The starting design was a 117-residue nanobody that sat with its CDR2 along an N-terminal strand of the target, a DUF1027 domain-containing protein from Mycoplasmatota, and reached across to a nearby helix. All structures and binding outcomes here were predicted, and none was tested by experiment.

Target sequence: MIIETDFGNFELIKDYKEAFDLQLFIDKYVDVAFDRYTYLVGDMSSEKLRIKGFNSDPKSPNGFKRIPDYLSESCNFNCGYYILKRIKNND

Starting nanobody, numbered sequentially rather than by an antibody scheme: EVQLVESGGGLVQPGRSLTLSCAASGFTFEGYVSGWYRQAPGKQRELVAAILRTVLMYADSVKGRFTISRDNAKNSIYLQMNSLRPEDTALYYCAAVDYDNNNKIYWGQGTQVTVSS

Predicted complex (target, then binder):
């Protein structure tokens, strides 16, 4: 799934248990919090959407290689989650 | 009460175009998530495209070929389908989510699209 927004375009690269809800994502998006990140991970571990950003640097402590560890720690058993990757606007 | 009515389906050759339309009564598309699903025989129903305000969402298989739009004055959504392929053959459904009514999903009856030589 490709999502085109005023704050960037995204590819939905993972959607475990159909966790992605377009309206909830748009309503929860905070530009000062998320605009700098290439990857956004949404999870429903508390039955409320939490979104966390990860950058594209594989050596960063906040890099995308940390996503599996984040999900292991934050997403309880069978927690639904999704991963969005920010992509270029190539019209 | 609430009614979504699709139109514009048909039989077309590969590479051709169709425009699907969906008009709503008893419900207003503006401000709510709405879009198009499709179901081919023997397959699960899948999301094709959705729209919320200015935000557009497309399946990877249709991105660059299909365009969703909304006309608030006509209370309608549209799906412009270009470069049609045999694998686009399906029953196409209009759908909308009523977030003010317990996230109730309204469905149309569907319009058939058949892409065959």
């Amino acid at each position: 799934m490709i999502i085109e927004t005023d704050f960037g375009n995204f590819e939905l690269i993972k959607d475990y248990k159909e966790a992605f809800d377009l309206q909830l994502f748009i309503d929860k998006y905070v530009d000062v919090a998320f605009d700098r990140y290439t990857y956004l991970v949404g999870d429903m571990s508390s039955e409320k959407l939490r979104i966390k950003g990860f950058n594209s640097d594989p050596k960063s402590p906040n890099g995308f290689k940390r996503i599996p560890d984040y999900l292991s720690e934050s997403c309880n058993f069978n927690c639904g989650y999704y991963i969005l990757k920010r992509i270029k606007n190539n019209d | 009460e609430v009614q979504l009515v699709e139109s514009g389906g048909g039989l077309v050759q590969p590479g051709r175009s169709l425009t699907l339309s969906c008009a709503a009564s008893g419900f207003t598309f503006e401000g709510y998530v709405s879009g198009w699903y499709r179901q081919a025989p023997g397959k699960q129903r899948e999301l094709v495209a959705a729209i919320l305000r200015t935000v557009l969402m497309y399946a990877d298989s249709v991105k660059g070929r299909f365009t969703i739009s909304r006309d608030n004055a006509k209370n309608s959504i549209y799906l412009q389908m270009n470069s049609l392929r045999p694998e686009d053959t399906a029953l196409y459904y209009c759908a909308a989510v009523d977030y003010d009514n317990n996230n109730k999903i309204y469905w149309g009856q569907g319009t058939q699209v058949t892409v065959s030589s």

Binder Leu56 and Tyr58 formed backbone-to-backbone hydrogen bonds with target Glu4 and Ile2. Around that pairing, binder Leu47, Leu52, Val55 and Met57 covered a largely nonpolar target surface including Met1, Ile3, Phe20, Leu22 and Ile26. Binder Arg53 and Lys63 made salt bridges to target Asp27 and Glu4, while binder Thr54, Asp60 and Tyr99 hydrogen-bonded to target Asp6, the Met1 backbone and Asp21, respectively. This design served as the current lead at the outset.

Introduced into this binder, L52S+Y58F was a large setback for predicted binding. Binder Leu52 had rested against target Gln23 and Ile26, and Tyr58 had paired with the target strand, but the mutant could not be placed reliably. Small, polar serine probably left the helix poorly covered, whereas phenylalanine retains both the ring and the backbone groups of tyrosine.

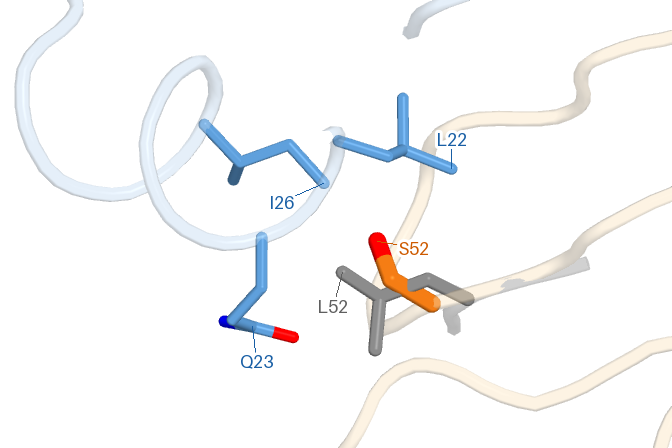
L52S is shown with the old side chain in gray, the new one in orange, and target Leu22, Gln23 and Ile26 in blue. These views use one predicted model apiece and draw its polar contacts as dashes; only those that persist from model to model count as bonds in the text.

Following V33P+Y99R, the binder was expected to bind far less tightly than the current lead. Binder Val33 in CDR1 and Tyr99 in CDR3 had both touched target Gln23, and no dependable complex emerged after their replacement. Proline restricts the backbone and lacks an amide hydrogen, so it may have distorted CDR1, though this pair alone could not assign the blame.

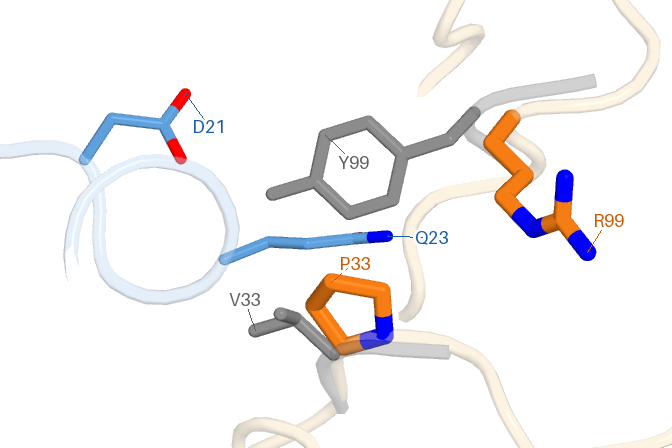
V33P+Y99R is shown with target Asp21 and Gln23.

With V33S+Y58I in place, the modelled target was engaged much worse than by the current lead. The binding position became uncertain. Serine offers less nonpolar surface to target Gln23 than valine did, and isoleucine puts a branched side chain where an aromatic one had adjoined the backbone bond to target Ile2. Either could have mattered.

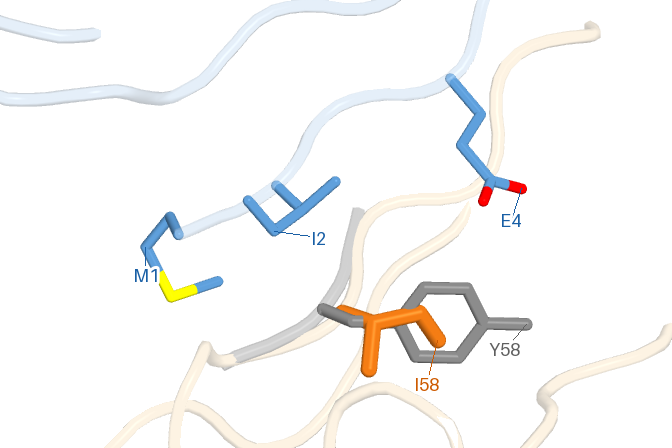
Y58I is shown with target Met1, Ile2 and Glu4.

Our model suggested that L56W severely hindered recognition of the target. Binder Leu56 in CDR2 had held target Glu4 through its backbone, a bond tryptophan could in principle keep, yet no convincing arrangement remained. The bulky indole may have been hard to accommodate beside the paired strands.

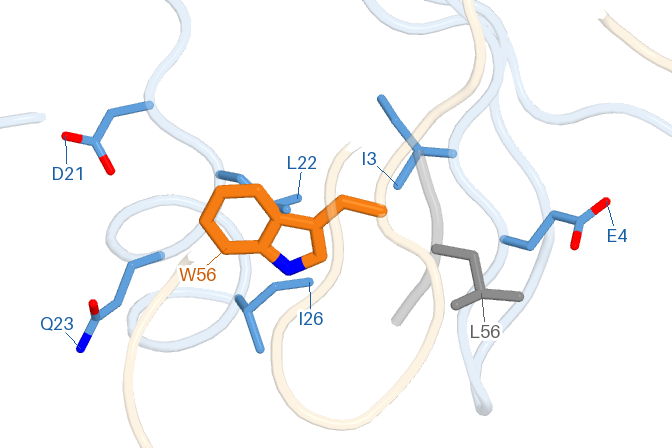
L56W is shown with target Ile3, Glu4, Asp21, Leu22, Gln23 and Ile26.

The predicted affinity conferred by Y32R+V55A exceeded that of the current lead, and both edits were carried forward. Binder position 32 in CDR1 had no persistent target contact before or after. In CDR2, Val55 had touched target Thr5, Leu22 and Ile26, while alanine reached only Ile26. A smaller residue might have let the loop settle more comfortably, but the contacts did not explain the gain, and neither edit was tested alone.

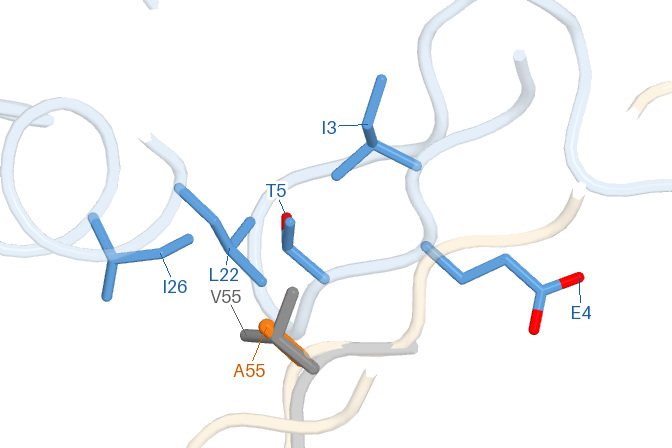
V55A is shown with target Ile3, Glu4, Thr5, Leu22 and Ile26.

A55K+Y99L amounted to a steep downgrade in computed binding from the current lead. The mutant had no trustworthy placement. Lysine brought length and charge where binder Ala55 had met nonpolar target Ile26, and leucine could not reproduce the hydrogen bond from binder Tyr99 to target Asp21. Both were plausible costs.

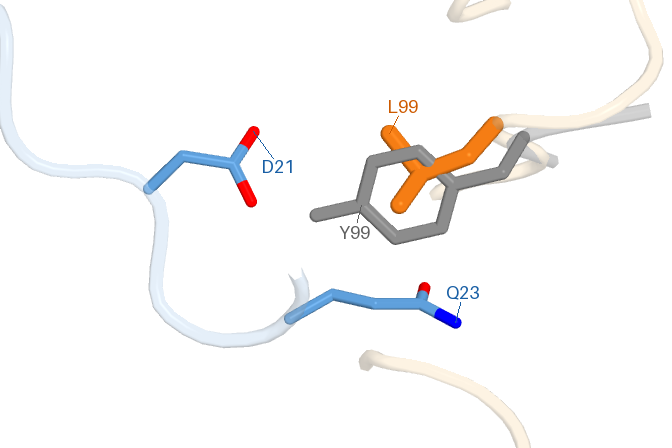
Y99L is shown with target Asp21 and Gln23.

Introduced into the current lead, A55D+Y99Q was a major setback for modelled binding. No clear binding mode survived. Burying aspartate against target Ile26 would mean stripping water from a charge, while glutamine may have replaced binder Tyr99 poorly at target Asp21 and Gln23.

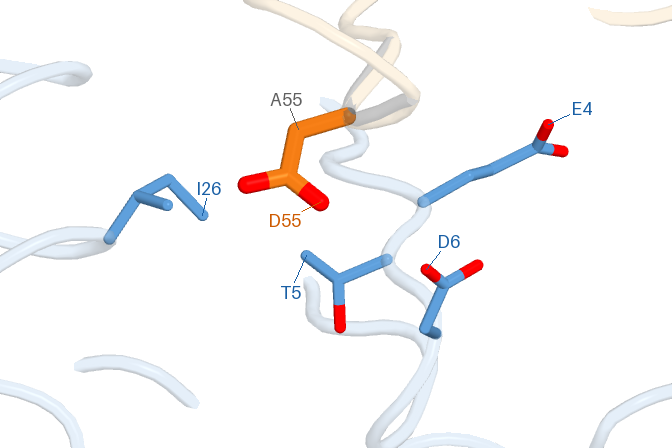
A55D is shown with target Glu4, Thr5, Asp6 and Ile26.

Following A55K+Y58W, the binder was predicted to hold the target much less tightly than the current lead did. Its position was unresolved, leaving the former contacts with target Ile26 and Ile2 unconfirmed. Every mutant with a charge at binder position 55 had fared badly, consistent with a snug nonpolar site. Each carried another edit, however, here a larger ring at position 58.

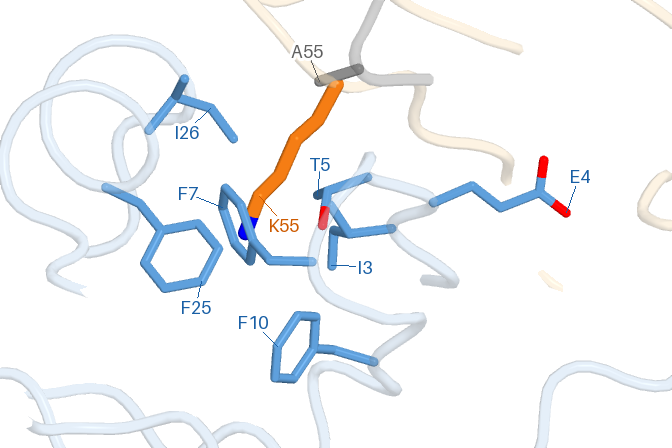
A55K is shown with target residues including Ile3, Thr5, Phe7, Phe10, Phe25 and Ile26.

With V33T+M57F in place, predicted engagement was far worse than for the current lead. Binder Met57 in CDR2 had nestled among target Met1, Ile3 and Phe20, and the mutant found no reliable fit. A rigid ring may not follow that surface as flexible methionine can, although threonine also added polarity where binder Val33 had met target Gln23.

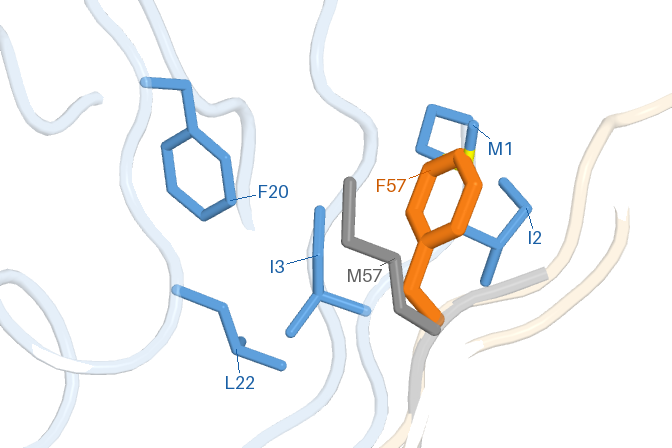
M57F is shown with target Met1, Ile2, Ile3, Phe20 and Leu22.

Our model suggested that S34T+I105T enhanced recognition of the target, and this mutant became the current lead, retaining Y32R+V55A. Neither binder position 34 in CDR1 nor 105 in CDR3 touched the target consistently, before or after. An indirect effect on loop shape was possible, but the contacts offered no explanation and the credit could not be divided.

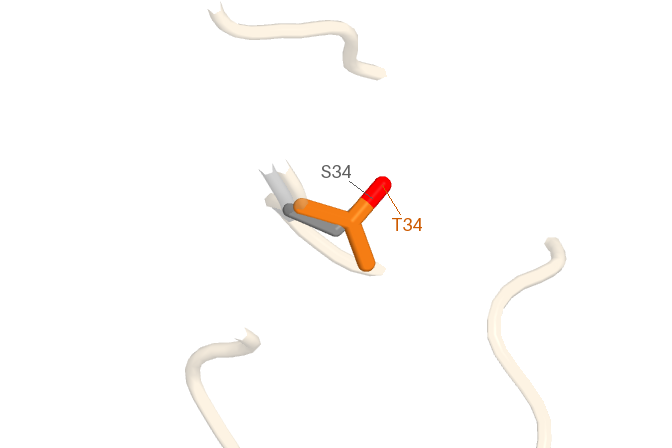
S34T is shown with no target residue near enough to be drawn.

The computed affinity conferred by L52Q trailed that of the current lead by a wide margin. Binder Leu52 in CDR2 by then lay against target Leu22, Gln23 and Ile26, and glutamine left no well-defined complex. This single edit supported the inference that the helix face needs a nonpolar partner, in keeping with the earlier serine mutant.

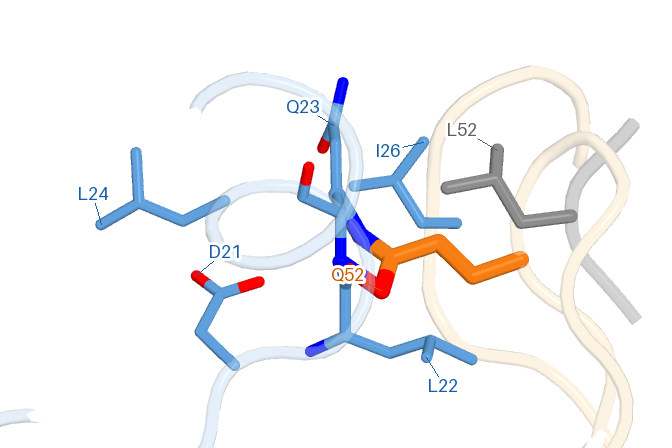
L52Q is shown with target Asp21, Leu22, Gln23, Leu24 and Ile26.

Y58F was best regarded as a roughly neutral edit for predicted binding, and the current lead kept its tyrosine. Phenylalanine preserved the backbone bond to target Ile2 and added contact with target Glu4. The hydroxyl therefore seemed dispensable, pointing to serine as the likelier problem in L52S+Y58F.

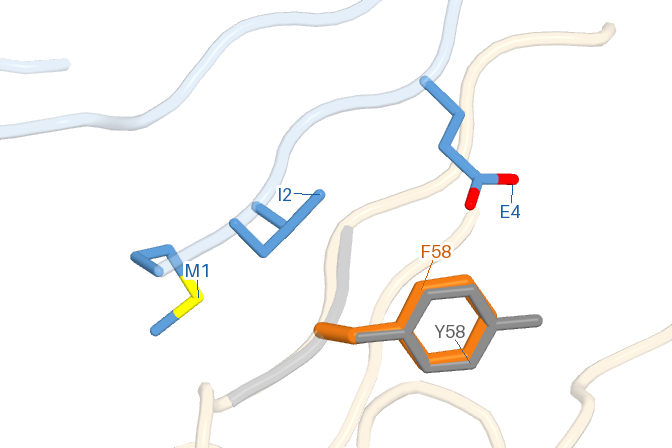
Y58F is shown with target Met1, Ile2 and Glu4.

Introduced together, L52N+M57I dealt a heavy setback to the predicted binding of the current lead. The mutant could not be positioned with confidence. Asparagine put a short polar group where binder Leu52 had covered the helix, and isoleucine changed the reach and shape of the residue facing target Met1, Ile3, Phe20 and Leu22. Their effects were not separable.

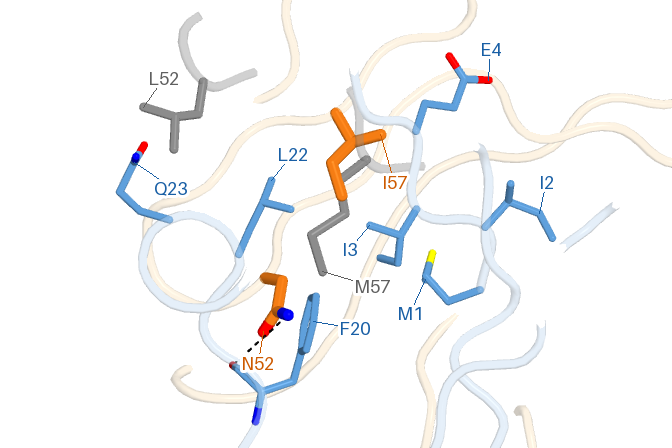
L52N+M57I is shown with target residues including Met1, Ile3, Phe20, Leu22 and Gln23.

Following Y58N, the binder was expected to bind less tightly than the current lead. The backbone bond to target Ile2 persisted, but the salt bridge from binder framework Lys63 to target Glu4 disappeared. Since phenylalanine had been tolerated, a ring of that size may help organize this corner of the interface.

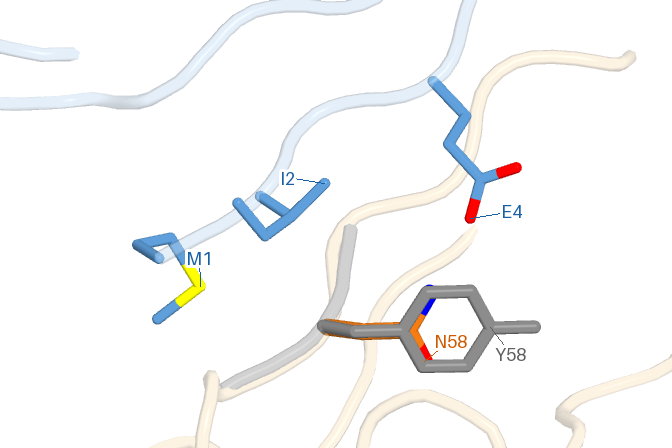
Y58N is shown with target Met1, Ile2 and Glu4.

With M57F alone in place, the modelled target was engaged far worse than by the current lead. Methionine's fit against target Met1, Ile3, Phe20 and Leu22 gave way to an uncertain placement. Phenylalanine was thus damaging without V33T, suggesting that shape and flexibility mattered here beyond nonpolar character.

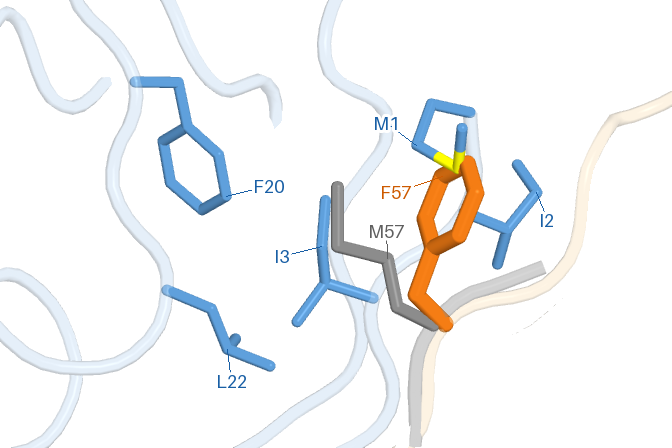
M57F is shown beside target Met1, Ile2, Ile3, Phe20 and Leu22.

Our model suggested that Y99R enhanced recognition relative to the current lead, and the edit was kept. Binder Tyr99 had by then retained only its contact with target Gln23. Arginine preserved that contact and added a salt bridge to target Asp21, the likely source of the gain. This also cast suspicion on proline in V33P+Y99R, although that pair was made in a different background.

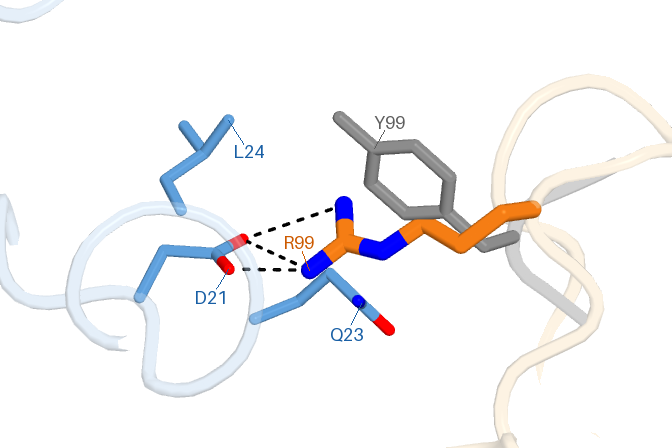
Y99R is shown with target Asp21, Gln23 and Leu24.

The best design overall carried Y32R+S34T+V55A+Y99R+I105T, with a confidently modelled interface and far better predicted binding than the start.

Final sequence: EVQLVESGGGLVQPGRSLTLSCAASGFTFEGRVTGWYRQAPGKQRELVAAILRTALMYADSVKGRFTISRDNAKNSIYLQMNSLRPEDTALYYCAAVDRDNNNKTYWGQGTQVTVSS

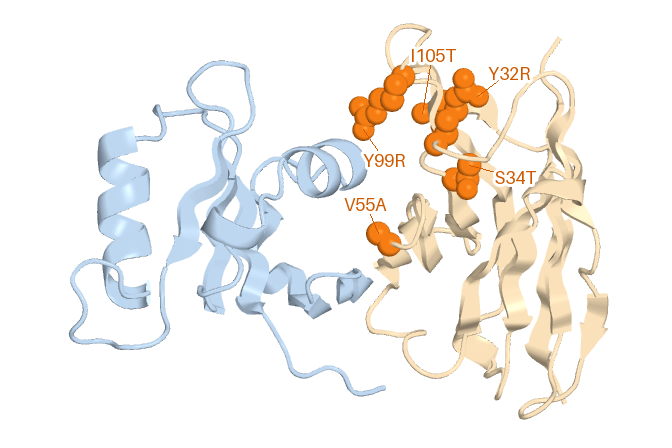
The whole final complex is shown with the target in pale blue, the binder in pale orange, and side chains changed from the start as orange spheres.

The predictions favored a binder that paired the backbone of positions 56 and 58 with target Glu4 and Ile2, using leucine at 56 and tyrosine or phenylalanine at 58. The target's nonpolar surface was best served by binder Leu52, flexible Met57 and probably a small, uncharged residue at 55, with Val33 retained against target Gln23. Around this core, the preferred design matched binder Arg53, Lys63 and Arg99 to target Asp27, Glu4 and Asp21. Single edits argued against glutamine at binder position 52, tryptophan at 56, phenylalanine at 57 and asparagine at 58. Charge at 55 and proline or polar residues at 33 also looked best avoided, though that evidence came only from paired edits.